# Tuning a minibinder against a cupin domain-containing protein

The target is a cupin domain-containing protein from Micrococcales.

Target sequence: MRVVTLPRRRIEAFASSGVVMDFLPTVTGGRTGVRLARIDAGGTLGRHRAPTRQMFAVVEGTGVVSTTGYPDVVVGVGQAVLWEPGEDHETRAGTAMLVAVVELDGDLELGPEHVLGEVPGPS

Starting binder sequence: KEFTSSEKAHAKFYRDQARSLLKEMKKAFADGSGDSAIKEAEKILEKAEKSGDPAEIRKAISSMFKRLRRAN

Co-folded model of the target and the binder:
């Protein structure tokens, strides 16, 4: 389990105004499934095992992610959680959350602008 | 009390998490509707940070998060 801060840029090209874009890692090769999870305030996305590599990108809101073998992590807008296959995890929403859920069997391209958060080992 | 290297690393991690949570609480209740909950969360965190104990800071996060969930 890793946490990444997504690059965020204001877009001014094409006479754009009021646009801020978060850049998720590029997914290459393999099969990719993309879903949106809407979690009500106080809701829980119940504990389950990641069947494939998964990217859990927070679009709106704040919650706590619990991954077996790791400390709980507070996640908010502009952050993504990266799970490897077999990692058992749960998400509890504080505020209402909107999350982009990307399941993939290909690769994630993490560039230098994708800042990895340090998560200490098991306590 | 003197803390181990592992305990110090966990304390730093939980402190950073708690401060991030407080920031998100302030954003969520920017209209003033949660001023009491924010004030209480600040009080809880200040006490826990003074301890330097990762267990106390972790407890503070749980208390702050529970208040966030109830306020919504």
């Amino acid at each position: 389990m890793r946490v990444v801060t997504l690059p965020r840029r204001r877009i001014e090209a094409f006479a754009s105004s009021g646009v801020v874009m978060d850049f998720l890692p590029t997914v290459t090769g393999g099969r990719t499934g993309v879903r949106l999870a809407r979690i009500d305030a106080g809701g829980t996305l119940g504990r389950h095992r990641a069947p494939t590599r998964q990217m859990f990108a927070v679009v709106e809101g704040t919650g706590v992610v619990s991954t077996t073998g790791y400390p709980d992590v507070v996640v908010g807008v502009g952050q993504a959680v990266l799970w490897e296959p077999g990692e058992d995890h749960e998400t509890r929403a504080g505020t209402a959350m909107l999350v982009a859920v990307v399941e993939l069997d290909g690769d994630l391209e993490l560039g230098p602008e994708h800042v990895l958060g340090e998560v200490p080992g098991p306590s | 009390k003197e803390f181990t290297s592992s305990e110090k690393a966990h304390a730093k991690f939980y402190r950073d998490q708690a401060r991030s949570l407080l920031k998100e609480m302030k954003k969520a209740f920017a209209d003033g509707s949660g001023d009491s909950a924010i004030k209480e969360a600040e009080k809880i965190l200040e006490k826990a940070e003074k301890s330097g104990d990762p267990a106390e800071i972790r407890k503070a996060i749980s208390s702050m998060f529970k208040r966030l969930r109830r306020a919504n």

All structures and binding outcomes here are computational estimates, and none has been measured.

## Helix 3 and the surface around target R92

Q: What does the swap K66D, on the binder's third helix, do?

A: Computed binding goes up. K66 has no lasting contact with the target, whereas D66 forms a salt bridge with target R92, so charge pairing is the likely reason, although binder Y14 loses touch with target P71. This mutant becomes the parent, the design on which further swaps are made.

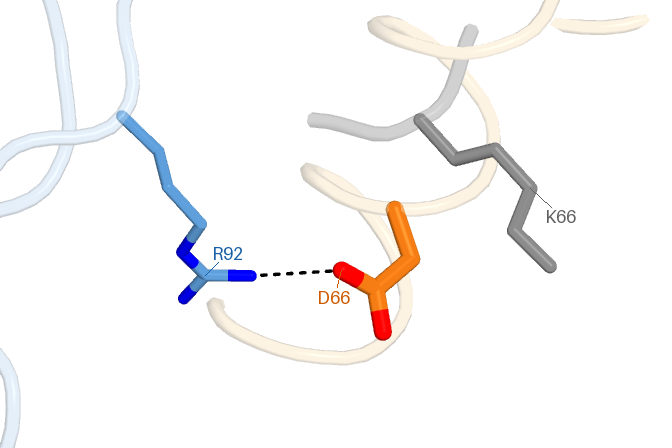
K66D beside target R92, with the old side chain in gray, the new one in orange and the target in blue. Here and below, any dashes link polar atoms that lie close in one sampled model; the discussion ignores those that don't recur across predictions.

Q: How does R58K + L68M + R70K, all on helix 3, compare with that parent?

A: The modelled interface improves, and all three swaps are kept. M68 rests against target T62 and G94, where the parent's L68 has no firm hold. Position 58 lets go of target P71, and position 70 stays unengaged. Binder F13 gains target P71 and E118, and binder E24 hydrogen-bonds to target T62, but the D66 salt bridge disappears. Methionine's flexible reach may help, though its effect is not isolated.

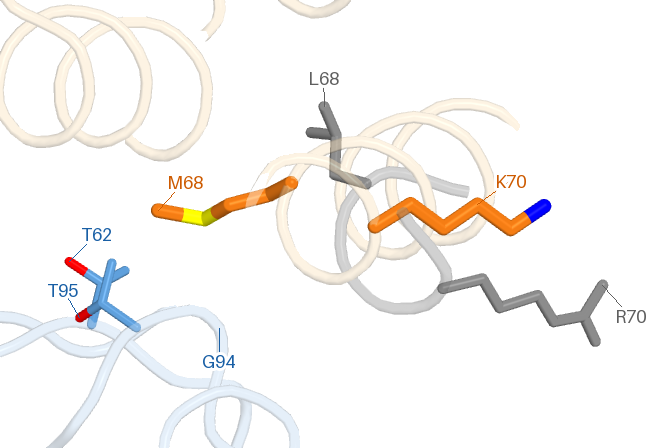
L68M and R70K, with target T62, G94 and T95.

Q: What happens with F13I + E24Y + R69N, spanning helices 1 and 3?

A: This is a much poorer predicted binder, so the parent stays. In the parent, F13 covers target P71 and E118 to P120, E24 hydrogen-bonds to target T62, and R69 bonds to the backbone of target G42 and A93. The mutant cannot be placed reliably, and the blame cannot be divided among its swaps.

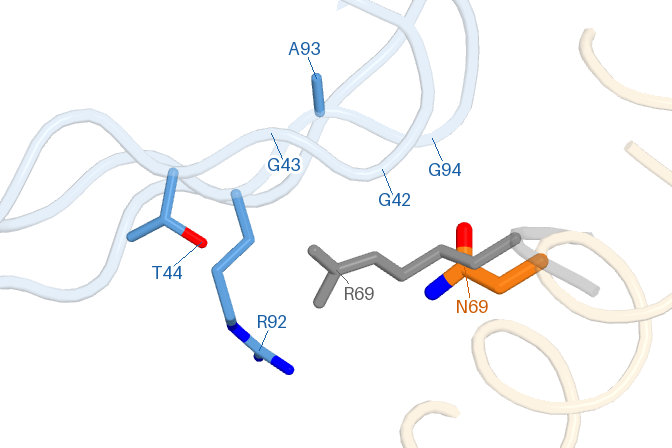
R69N laid onto the parent's pose, near target G42, R92 and A93.

Q: What about F65Q alone?

A: Computed binding drops sharply, leaving no dependable binding mode. The parent's F65 lies across target G63, V64 and R92 to G94. Polar glutamine probably makes a poor cover for this patch of small residues and arginine's hydrocarbon stem.

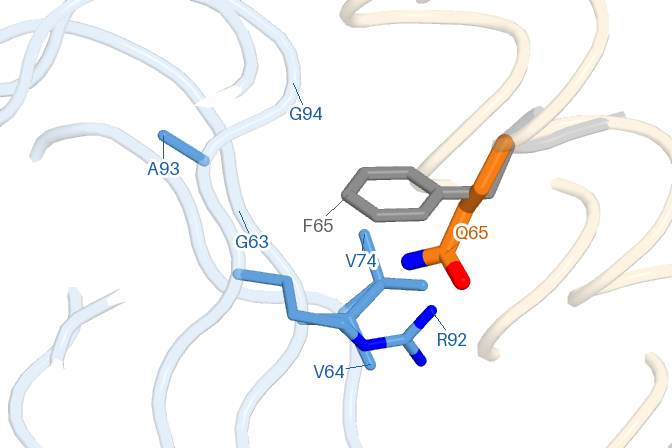
F65Q overlaid on the parent's pose, with target G63, V64 and R92 to G94.

## The target's V74 strand and G94 loop

Q: On helix 1, Q17N shortens a side chain by one carbon. What follows?

A: The modelled interaction gets much weaker, and Q17 stays. Both amides hydrogen-bond to the backbone of target V74 and touch that valine, but only glutamine also lies against target V73. Binder F13 picks up V73, evidently without compensating. Glutamine's length may let it bond and pack comfortably at once.

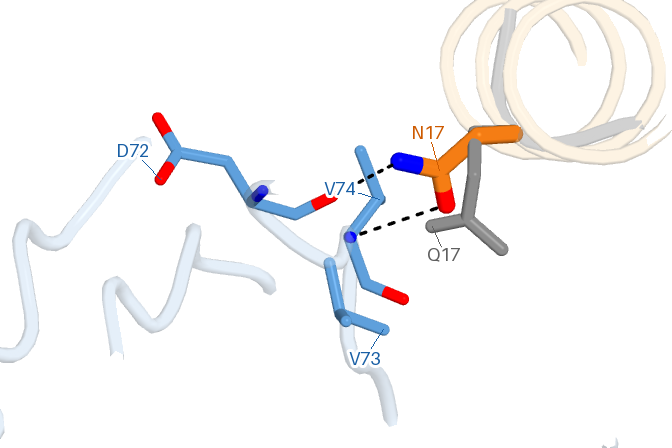
Q17N alongside target D72, V73 and V74.

Q: How does S6K + H10W + R69V fare?

A: It is a better predicted binder and becomes the parent. W10 keeps histidine's contact with target P120 and adds P71; broad aromatic rings often suit prolines. V69 still touches target G42, giving up two backbone hydrogen bonds but removing a positive charge near target R92. Either change could explain the gain. Position 6 makes no consistent contact, and binder F13 loses target E118.

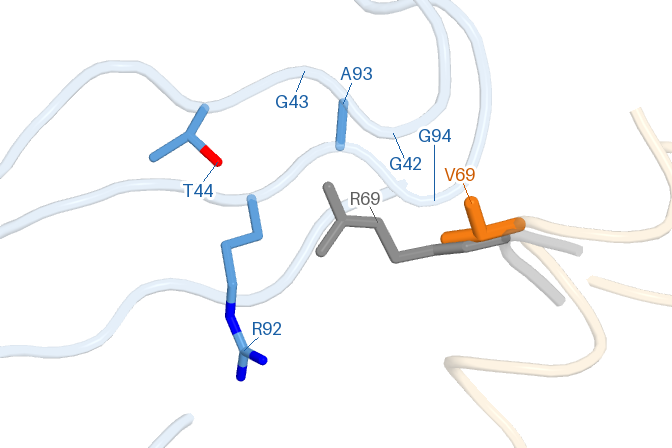
R69V among target G42, R92, A93 and G94.

Q: What is the effect of F65L + V69R + N72Q?

A: The modelled interface deteriorates, so these swaps are dropped. L65 reaches only target V64 and R92, R69 brings like charge back beside that arginine, and Q72 lacks N72's hydrogen bond to the backbone of target G94. The binder also shifts, moving its W10 from target P120 to P122, which makes any single cause hard to identify.

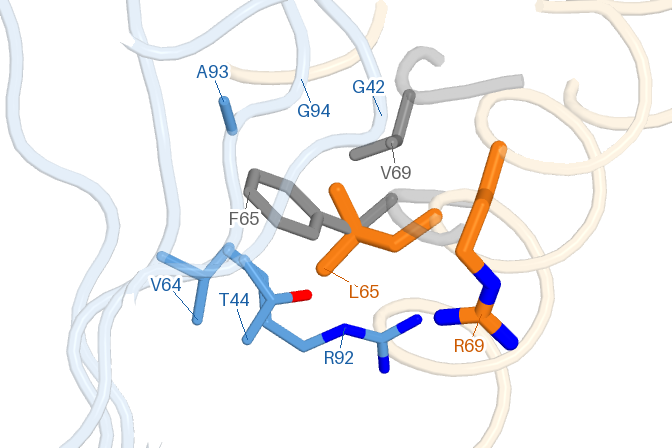
F65L and V69R near target G42, V64 and R92, with the old binder laid onto the new pose.

Q: What does M68W do?

A: Computed binding goes down steeply. The parent's M68 fits against target T62, G94 and T95, while the mutant finds no convincing placement. The rigid indole may be too bulky for a spot that accommodates a slender chain.

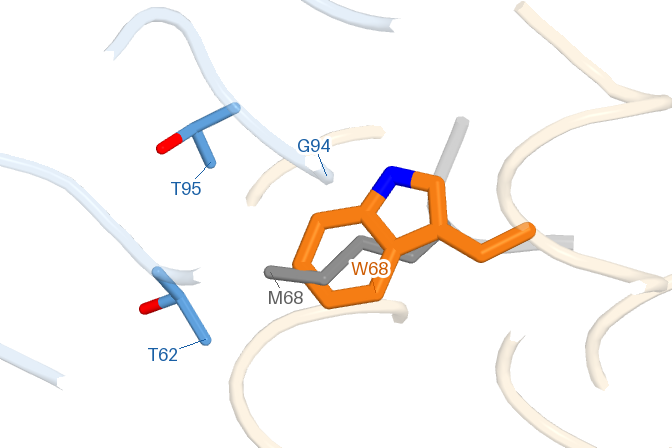
M68W at target T62, G94 and T95.

Q: And F65I?

A: The modelled interaction gets stronger, and I65 is carried forward. It keeps target V64, R92 and G94 while releasing G63 and A93. On helix 1, binder W10 gains target Y70, binder F13 gains target V73, and binder Y14 hydrogen-bonds to the backbone of target D72. A smaller hydrophobic residue may let the other helix settle more closely.

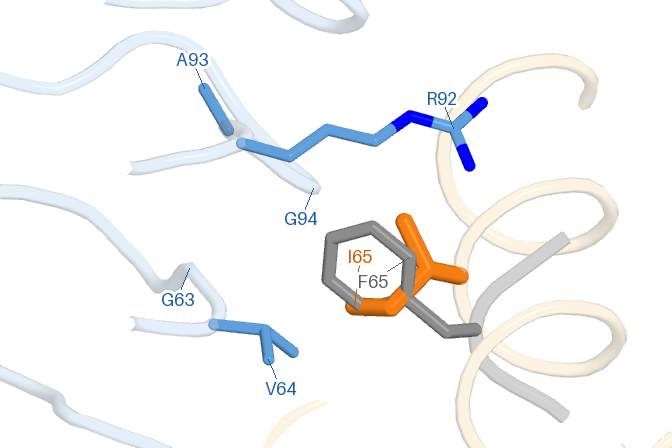
F65I against target G63, V64 and R92 to G94.

Q: Where does K6H + Q17W + I65D lead?

A: To a far poorer predicted binder with no trustworthy pose. In the parent, K6 touches target S123, Q17 bonds to the backbone of target V74, and I65 covers target V64. Tryptophan removes the amide at 17, and aspartate puts charge where polar glutamine already fared badly. Both are plausible causes, and the parent stays.

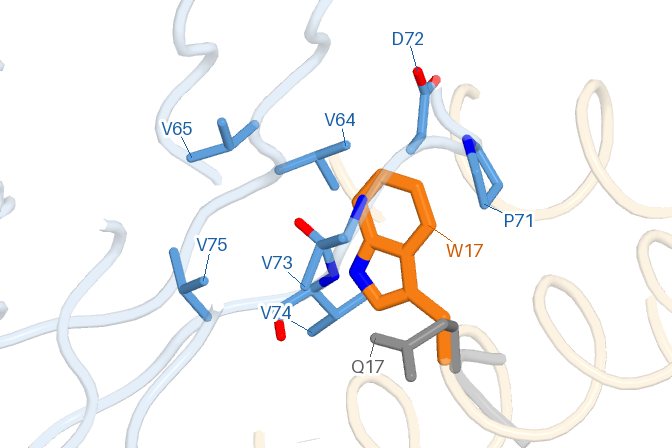
Q17W superimposed on the parent's pose, beside target P71 to V75.

Q: What comes of S20K + E24L + I65L?

A: Computed binding rises, making this the parent. Unlike the unengaged serine, K20 lies against target V74 and hydrogen-bonds to its backbone and to target Q79. L24 still touches target T62 but loses the hydrogen bond. L65 keeps isoleucine's partners, and binder S62 gains a hydrogen bond to target R92. K20 is a tempting explanation, but it is never introduced alone.

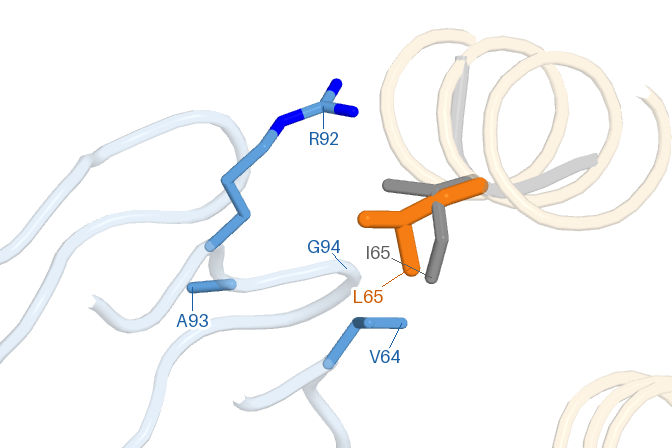
I65L with target V64, R92, A93 and G94.

## The target's prolines and the edges of the interface

Q: How does F13L change things?

A: The modelled interaction weakens, so F13 is retained. Its ring spans target P71, V73, V119 and P120, whereas leucine only grazes P120. Binder K6, W10 and Y14 also lose interactions, although binder I61 gains target V64. The ring probably helps seat helix 1 by bridging two target segments.

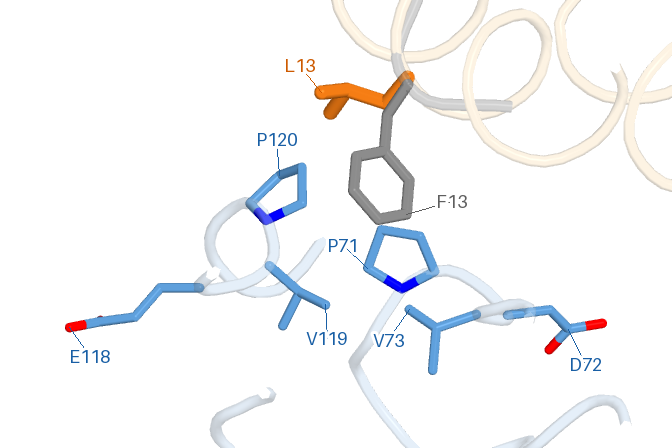
F13L among target P71, V73, V119 and P120.

Q: What about A28F + L65M + N72F?

A: The modelled interface deteriorates badly, and nothing is kept. F28 leans on target T95, which alanine only brushes, and M65 adds target G63. However, F72 loses the hydrogen bond to the backbone of target G94, and binder M68 leaves target T62. The added bulk may disturb the fit around this loop.

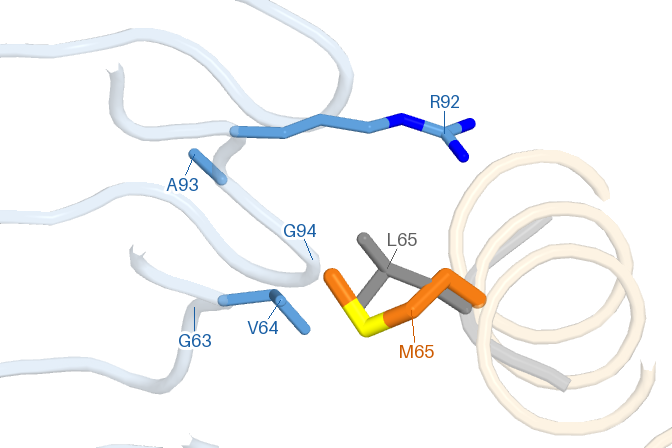
L65M beside target G63, V64, R92 and G94.

Q: Does K6R + K20E + L24K move the prediction?

A: Computed binding is essentially unchanged, and the parent stands. R6 only skims target S123, and E20 loses both of lysine's hydrogen bonds. Meanwhile K24 extends from target T62 to V74 and G76. Those gains may offset the losses, or K20's bonds may matter less than they appear to.

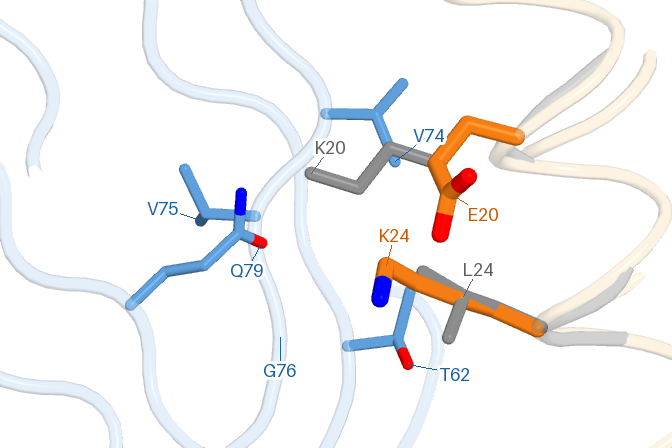
L24K and K20E, with target T62, V74, G76 and Q79.

Q: How does K6R + L65M + M68N compare?

A: The modelled interaction becomes far weaker. R6 hydrogen-bonds to the backbone of target G121 and M65 adds target G63, but N68 keeps only target G94, losing T62 and T95. Binder S62 also loses its bond to target R92. Reduced packing at 68 is a reasonable suspect, though both mutants carrying M65 do badly.

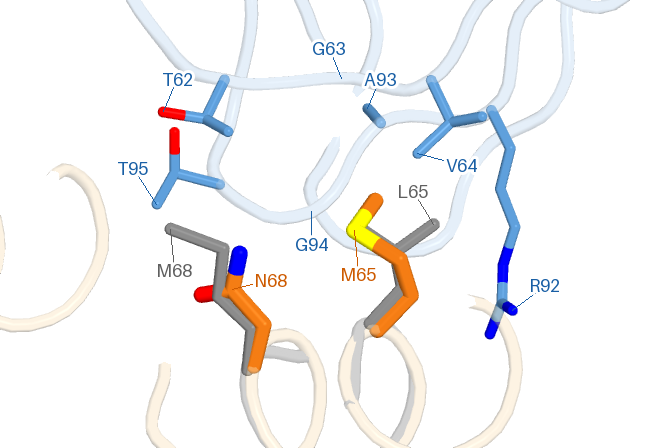
L65M and M68N near target T62, V64, R92, G94 and T95.

Q: What results from K6R + F13L + L65I?

A: A much poorer predicted binder, also set aside. R6 still touches target S123, but L13 holds only target P120. I65 and binder S62 both lose target R92, and binder Y14 loses its bond to target D72. F13L is unfavorable alone and likely contributes; isoleucine at 65 helped earlier, so its effect may depend on its neighbors.

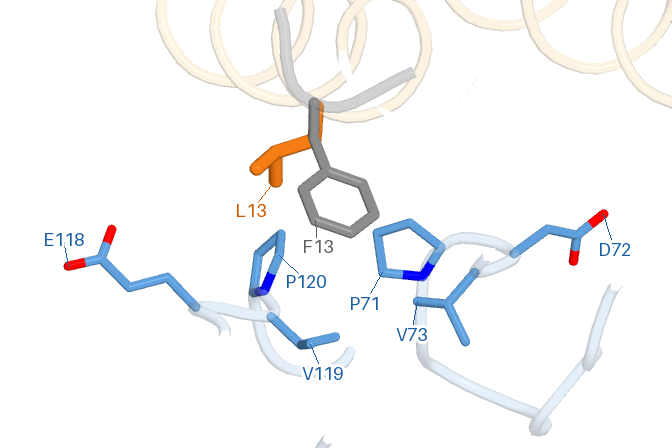
F13L with target P71 to V73 and E118 to P120.

Q: What does K6H do by itself?

A: The modelled interface is about as good as before, and K6 stays. Either residue rests on target S123, and binder W10 gains target G69 without clear benefit. This tolerance suggests that the other swaps drove the decline of K6H + Q17W + I65D.

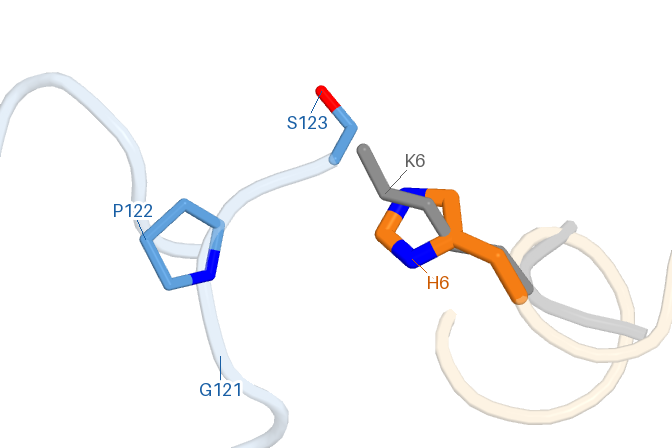
K6H next to target G121, P122 and S123.

Q: And W10Y?

A: Computed binding holds roughly level, so W10 remains. Tyrosine keeps target P71 and P120, trading contact with target Y70 for a hydrogen bond to the backbone of target G121. Either aromatic ring seems to serve these prolines.

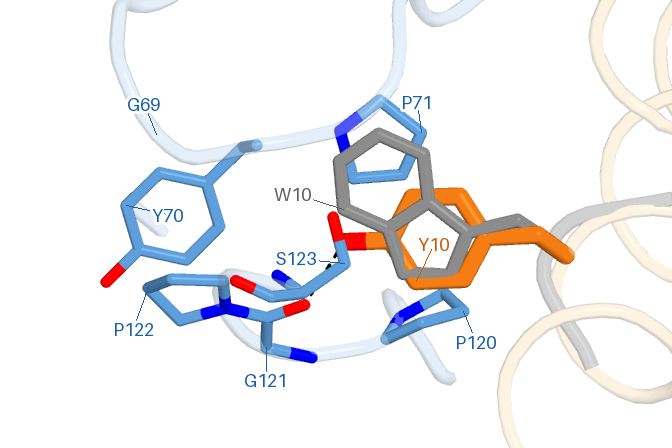
W10Y with target Y70, P71, P120 and G121.

## The whole interface

The best design is the mutant produced by S20K + E24L + I65L, a far better predicted binder than the start, with a confidently modelled interface. Overall it carries S6K + H10W + S20K + E24L + R58K + F65L + K66D + L68M + R69V + R70K.

Final binder sequence: KEFTSKEKAWAKFYRDQARKLLKLMKKAFADGSGDSAIKEAEKILEKAEKSGDPAEIKKAISSMLDRMVKAN

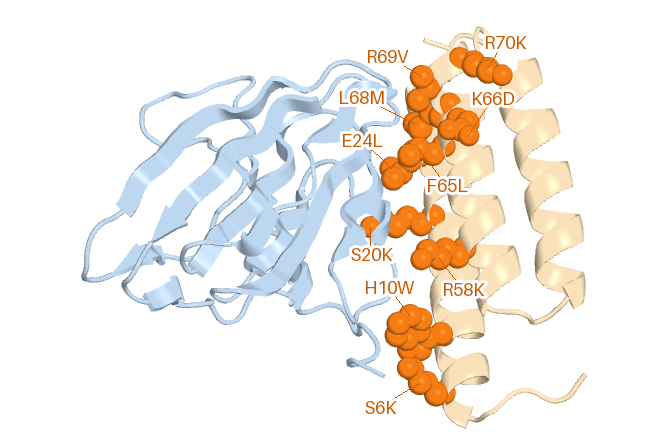
The final complex, with the target pale blue, the binder pale orange and side chains that differ from the start as orange spheres.

On binder helix 1, the predictions favor phenylalanine at 13 to span target P71, V73, V119 and P120, with tryptophan or tyrosine at 10 against the same prolines. They favor glutamine at 17, which both packs and bonds along the target's V74 strand. Binder positions 6, 20 and 24 appear more forgiving.

On helix 3, they favor a branched hydrophobic residue, isoleucine or leucine, at 65 over target V64, R92 and G94, and flexible methionine at 68 against target T62, G94 and T95. Uncharged valine at 69 and hydrogen-bonding asparagine at 72 also look suitable, though that evidence comes only from combined swaps.

For predicted binding, avoid polar or charged residues at 65, tryptophan and perhaps asparagine at 68, a shortened amide at 17, and loss of the aromatic ring at 13.